Nanobody mutations at a mixed aromatic and charged surface of a diguanylate cyclase

This site on a bacterial diguanylate cyclase sets aromatic and aliphatic side chains beside charged ones, so a binder must cover nonpolar surface without stranding a charge. All structures and binding outcomes here are computed predictions, with no experiment behind them.

Target: MEQSRRSGIPMTLLALDLDWFKSINDSLGHQAGDAALRGVADILRARIRRSDRAFRIGGEEFLTFLYGADAERGRQIAEDLRNAVASKPLVPGRPITVSIGVAAYSGDQNWEQWLNRCDQNLYGAKAAGRNAVVG

Starting nanobody: QVQLVESGGGLVQAGGSLRLSCAASGSHFFFPFLGWYRQAPGKQRELVATILVDFLTDYADSVKGRFTISRDNAKNTVYLQMNSLKPEDTAVYYCRHLGFRRSSSEDYWGQGTQVTVSS

Backbone model:
């Protein structure tokens, strides 16, 4: 918030969740689930910039901060990430996809409201059939 | 269960410094929001400082330039360096760890540590 307010540089938040992760673990074991998580993390690391930040925040969830990206750029990056995950054979014989919520920072919101809006968009992507970007 | 323990409070003269610490135990989840709040007698709890992840900070106007929030992710600990303390900084200070998962409401607060700034 302060950094963006002071410089006027836009920021966009991505919340990513691996689709059907429990099913991957239950049907193929935890080593397959770990491989999926590692694969998604590698794709994120390869596609974000030095000024960006990506964190694993739960068992199958990632949070990514895009410094300098407005809403349109954030959606494009999210769609590129979604396609990259969907196109790579991260787990042999099992397609892996992610659902992504996108939220550009609005100057009149606090951190909690910004995260909540992004999380609501993530839920929207799951409700839309997963393997989708909302926001 | 996650338990938050604050430390570093006490009595200090105006112009002095204190460093508060808040360590989390019992959970290894990364908490993207860490914060410090304070409550003076008869007043509502107010935001003092927040740190998002490892680099995005925000401060109440009344403490800007005097207080610095930081975190150590390896220790699951958030700090508040308080310099140039004033009597109006007297309050119980609470740390907050807020997770991303709104559905399970991972919103944790410490028990508080008293900071008293004398004349």
């Amino acid at each position: 918030m302060e950094q963006s307010r002071r410089s006027g540089i836009p920021m966009t938040l991505l919340a990513l969740d691996l689709d059907w992760f429990k099913s991957i673990n239950d049907s193929l074991g935890h080593q397959a689930g770990d491989a999926a998580l590692r694969g998604v993390a590698d794709i994120l690391r390869a596609r974000i910039r030095r000024s960006d930040r990506a964190f694993r925040i739960g068992g199958e969830e990632f949070l990514t901060f895009l410094y300098g990206a407005d809403a349109e750029r954030g959606r494009q990056i999210a769609e590129d990430l979604r396609n990259a995950v969907a196109s790579k054979p991260l787990v042999p014989g099992r397609p892996i996809t992610v659902s992504i919520g996108v939220a550009a920072y609005s100057g009149d919101q606090n951190w909690e409201q910004w995260l909540n809006r992004c999380d609501q968009n993530l839920y929207g992507a799951k409700a839309a059939g997963r393997n989708a970007v909302v926001g | 269960q996650v338990q938050l323990v604050e430390s570093g409070g006490g009595l200090v003269q105006a112009g002095g410094s204190l460093r508060l610490s808040c360590a989390a135990s019992g959970s290894h989840f990364f908490f993207p929001f860490l914060g410090w709040y304070r409550q003076a007698p008869g007043k509502q709890r107010e935001l003092v400082a927040t740190i998002l992840v490892d680099f995005l900070t925000d401060y109440a106007d009344s403490v800007k330039g005097r207080f610095t929030i930081s975190r150590d992710n390896a220790k699951n600990t958030v700090y508040l360096q308080m310099n140039s303390l004033k009597p109006e900084d007297t309050a119980v200070y609470y740390c907050r760890h807020l997770g991303f998962r709104r559905s399970s409401s991972e919103d944790y607060w410490g028990q508080g540590t008293q900071v008293t700034v004398s004349s």

Numbering is sequential along each chain, not by an antibody scheme. Every mutation is in the binder and is made on the working design, the best so far.

The first variant combines F to L at position 33 (CDR1), T to V at 50 (CDR2) and R to D at 102 (CDR3). F33 packs against target W111 and L115, T50 hydrogen-bonds to W111, and R102 pairs with target D119 and touches Y123. Swapped in together, the mutations boost predicted binding, giving a new working design. Binder L33 adds target E112 to its contacts, V50 still packs on W111, and D102 has no steady partner. Better nonpolar fit around the tryptophan may outweigh the lost polar bonds, though no mutation is isolated.

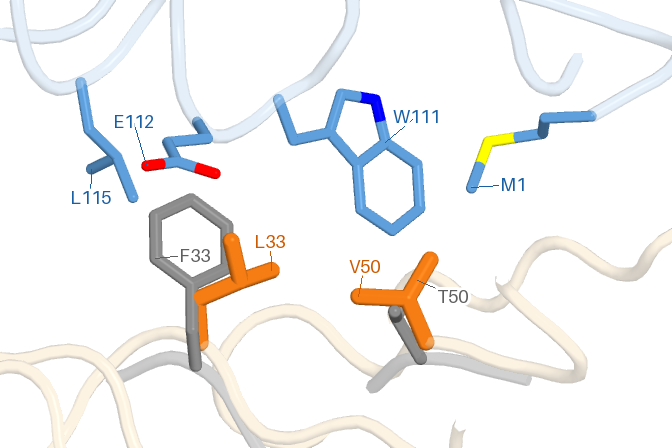
Positions 33 (F to L) and 50 (T to V) near target W111, E112 and L115, with old side chains gray, new ones orange and target residues blue. Throughout, dashed lines are the polar contacts of just the one model drawn; only those that persist from model to model count as bonds in the text.

V to G at position 53 and Y to D at 59 alter CDR2, where the valine rests on target F55 and F65 and the tyrosine grazes M1 and E2. Grafting them on loosens the modelled grip. The pose shifts and the glycine only brushes target F55, suggesting that this aromatic patch needs a side chain to cover it.

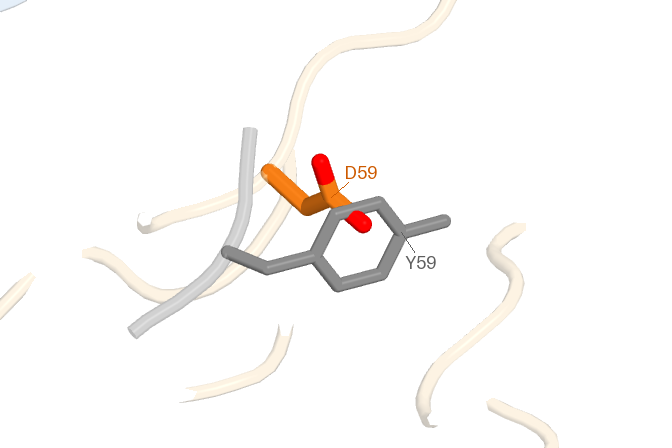
Y to D at position 59, with no target residue close enough to draw.

F to H at position 29 and L to K at 33 replace CDR1 residues that touch target G58 and target W111, E112 and L115, respectively. Afterward, the binder is predicted to bind more loosely. In a shifted pose, the histidine has no steady contact and the lysine keeps only W111. It forms no salt bridge with E112, so its charge probably brings cost without benefit.

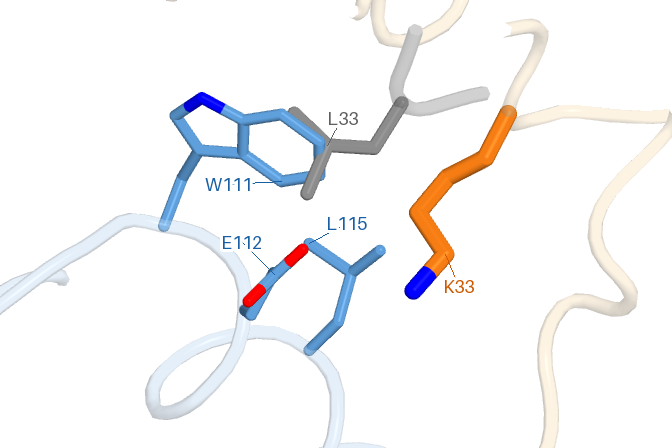
L to K at position 33, beside target W111, E112 and L115.

Another variant joins V to G at position 50, L to F at 52 and L to P at 98 (CDR3). V50 contacts target W111, L52 spans F65, W111, W114 and L115, and L98 touches E112. The variant is predicted to be affinity-lowering. The pose moves, the glycine barely reaches W111, the phenylalanine lies on target F55 and F65, and the proline meets L115. Weaker packing on the tryptophans is a plausible cause.

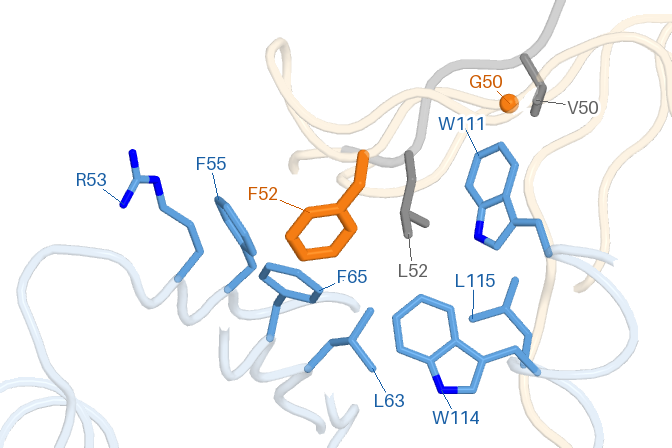
L to F at position 52 and V to G at 50, among target F55, F65, W111 and W114.

L to V at position 56 (CDR2) comes with Y to R at 59 and R to K at 101 (CDR3). The leucine packs on target M11 and W111, while the tyrosine skims M1 and E2 and the arginine skims E61. The computed effect is strongly detrimental. No reliable pose emerges, so contacts cannot identify the cause.

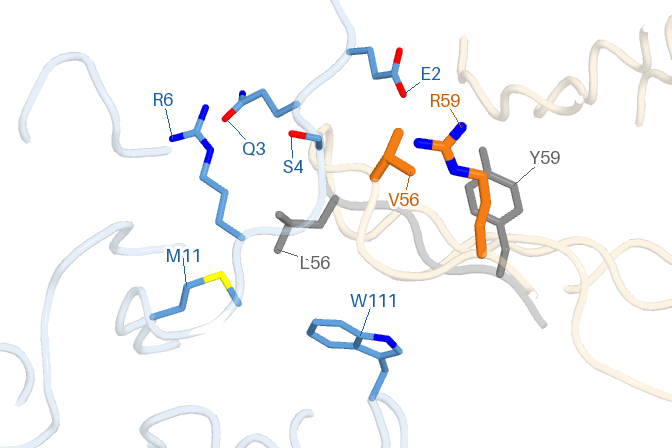
L to V at position 56 and Y to R at 59, near target E2, M11 and W111.

R to S at position 101 and D to S at 102 remove two CDR3 charges, one grazing target E61 and the other without a steady partner. By prediction, the binder may well bind much as before, and the working design stays. Both serines make only glancing contacts, so these positions appear to contribute little in this design.

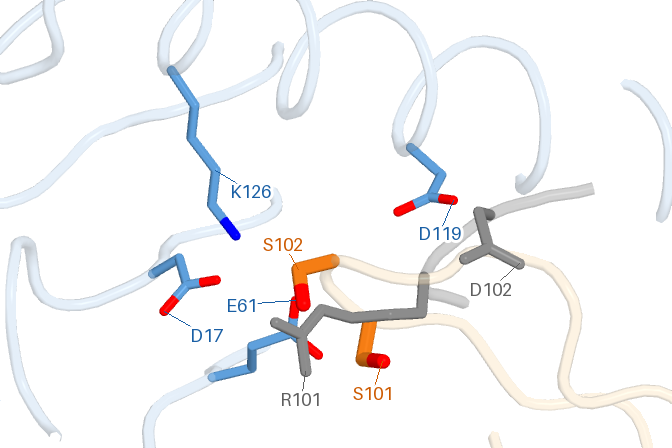
R to S at position 101 and D to S at 102, with the old binder laid onto the new pose, near target E61, D119 and K126.

D to N at position 54 (CDR2) and L to I at 98 replace a salt-bridge partner of target R53 and a contact with target E112. Swapped into the working design, they severely impair predicted binding. The model finds no dependable pose, leaving this large response to two conservative mutations unexplained.

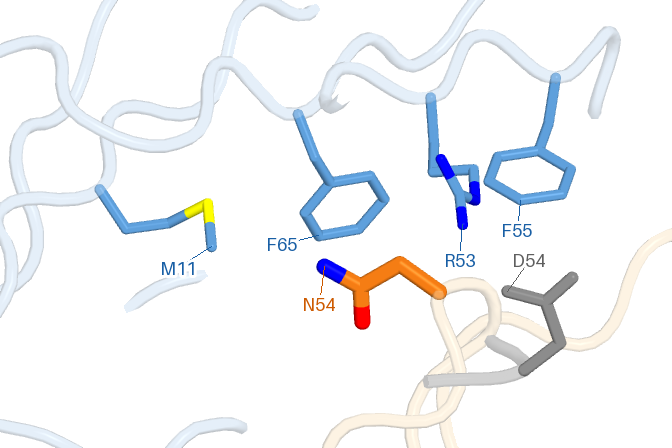
D to N at position 54, laid onto the earlier design's pose, near target R53, F55 and F65.

L to I at position 52 is paired with T to L at 57 in CDR2. L52 spans target F65, W111, W114 and L115, whereas T57 hardly reaches W111. Grafting on the pair loosens the predicted grip. The pose shifts, the isoleucine loses W114 and L115, and the new leucine merely grazes target E2. Branching nearer the backbone may fit this hydrophobic hollow less well.

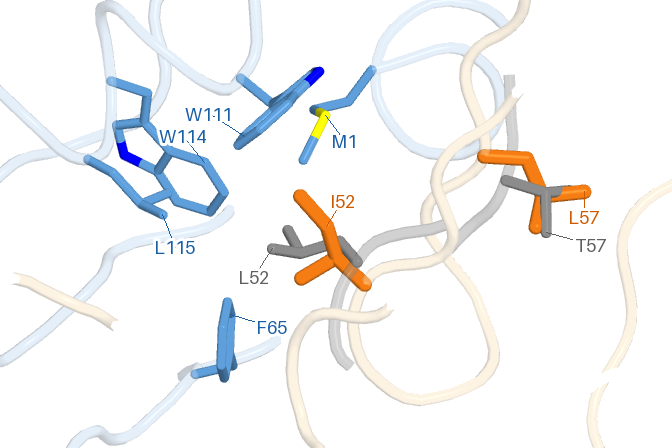
L to I at position 52 and T to L at 57, near target F65, W111, W114 and L115.

V to I at position 53 and F to I at 55 change CDR2 residues lying on target F55 and F65 and on target R53 and F65, respectively. After these mutations the binder is expected to bind more tightly, and both are carried forward. Binder I53 adds target R53, and I55 keeps both contacts. Backbone hydrogen bonds also appear from binder F30 to target R56 and from binder G99 to target E112, although binder R96 loses its salt bridge to E112. The isoleucines may seat the loops more snugly.

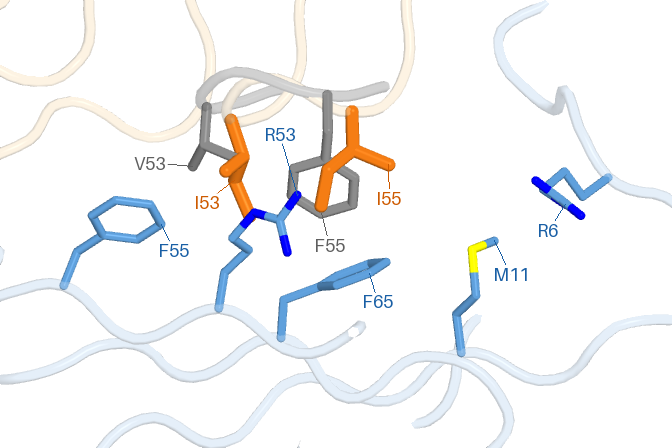
V to I at position 53 and F to I at 55, against target R53, F55 and F65.

L to V at position 56 returns, now with G to A at 99 (CDR3). The leucine touches target R5, M11 and W111, and the glycine backbone bonds to target E112. This variant is computed to be affinity-lowering. The valine keeps only M11 and the alanine loses the hydrogen bond, so shorter reach, a less accommodating backbone or both may be responsible.

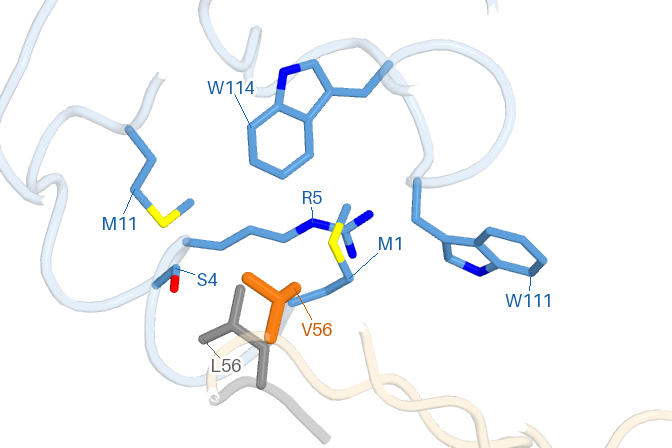
L to V at position 56, near target R5, M11 and W111.

I to E at position 55 accompanies R to V at 101. The isoleucine packs on target R53 and F65, and the arginine now pairs with target E61 and D119. The predicted effect is strongly detrimental, and no credible pose remains. Since an earlier design tolerates serine at 101, a carboxylate beside F65 is the likelier culprit, though the lost salt bridges may contribute.

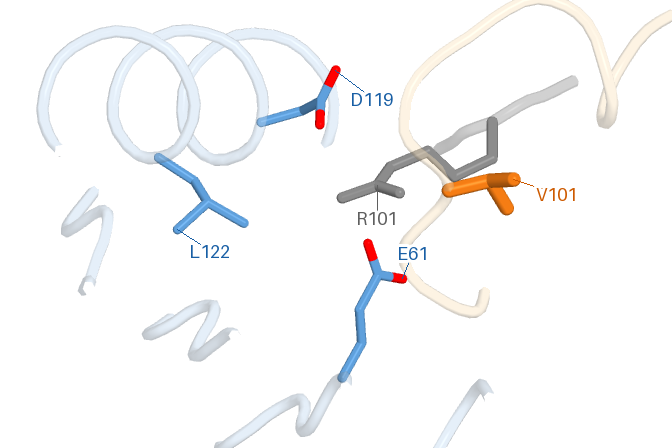
R to V at position 101, near target E61, D119 and L122.

L to V at position 33, T to N at 57 and R to E at 101 come next. L33 contacts target W111, E112 and L115, T57 brushes R5 and W111, and R101 bridges E61 and D119. In the model, the binder may well bind less avidly. The valine reaches only W111, the asparagine stays marginal, and the glutamate sits near target D119. Lost packing and charge repulsion probably both count.

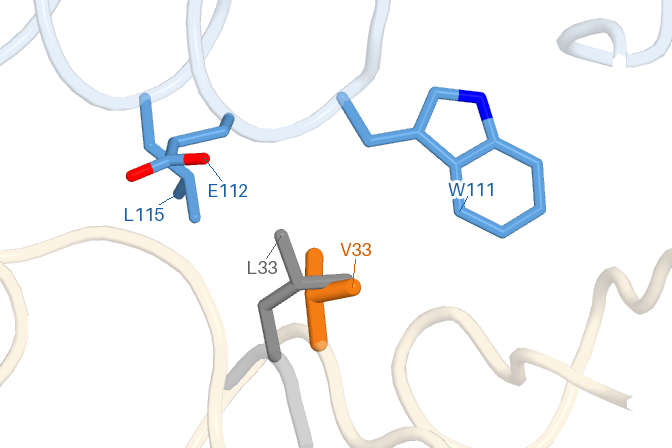
L to V at position 33, beside target W111, E112 and L115.

L to Y at position 52 and I to D at 53 replace residues packed on target W111 and W114 and on target R53, F55 and F65. Swapped in, they sharply impair modelled binding, with no trustworthy pose. A bulky phenol and a carboxylate are probably hard to bury among these rings.

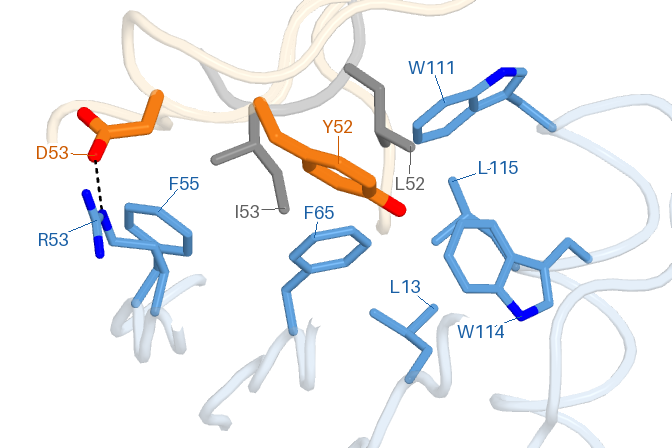
L to Y at position 52 and I to D at 53, among target F55, F65, W111 and W114.

P to R at position 32 (CDR1) joins L to A at 56 and G to D at 99. The proline sits on target L63 and L115, the leucine on R5, M11 and W111, and the glycine bonds to E112. Grafting on all three greatly loosens the predicted grip, and the pose is unresolved. Each could hurt, by burying a charge, removing packing or bringing two acids together.

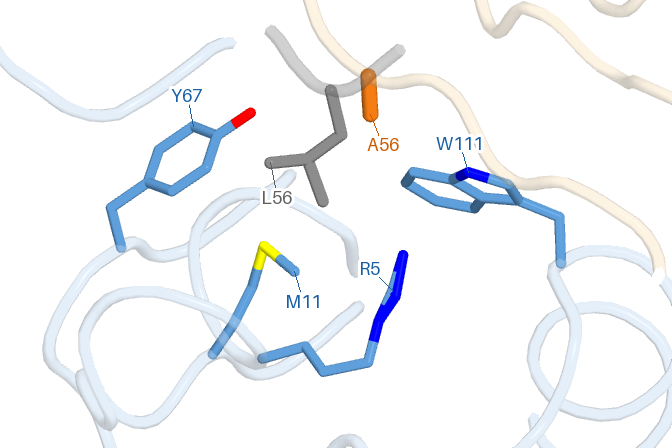
L to A at position 56, near target R5, M11 and W111.

H to T at position 28 (CDR1) is combined with D to F at 54. The histidine has no steady contact, and the aspartate pairs with target R53. Afterward, the binder is predicted to bind more tightly, and both mutations are kept. The threonine also lacks a steady contact, while the phenylalanine packs on target F55. Binder L52 regains target L115, and binder R96 again pairs with target E112. Aromatic packing may more than repay the lost salt bridge, although the threonine could act indirectly.

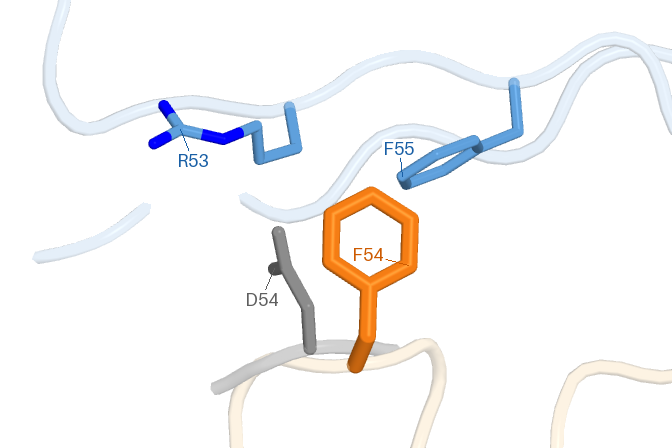
D to F at position 54, beside target R53 and F55.

This variant is the best overall, predicted to bind far better than the start, with a moderately confident interface. It carries binder T28, L33, V50, I53, F54, I55 and D102.

Final nanobody: QVQLVESGGGLVQAGGSLRLSCAASGSTFFFPLLGWYRQAPGKQRELVAVILIFILTDYADSVKGRFTISRDNAKNTVYLQMNSLKPEDTAVYYCRHLGFRDSSSEDYWGQGTQVTVSS

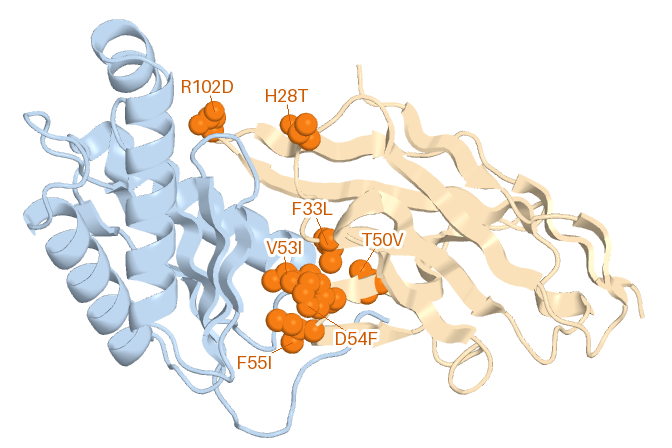
The final complex, with the target pale blue, the binder pale orange and side chains that differ from the start as orange spheres.

The predictions favor continuous hydrophobic cover of two neighboring patches, though every mutation is tested in combination. Around target W111, W114 and L115, they favor leucine at binder positions 33, 52 and 56 and valine at 50. Over target R53, F55 and F65, they favor isoleucine at 53 and 55 with phenylalanine at 54. Binder F30, P32 and F100 supply further packing, and glycine is best kept at 99. At the acidic rim, binder R96 pairs with target E112, while positions 101 and 102 tolerate serine in the design tested. The predictions argue against charges in the hydrophobic patches, shorter side chains at 33, 50, 53 or 56, isoleucine or aromatic rings at 52, and an acid at 101 facing target D119.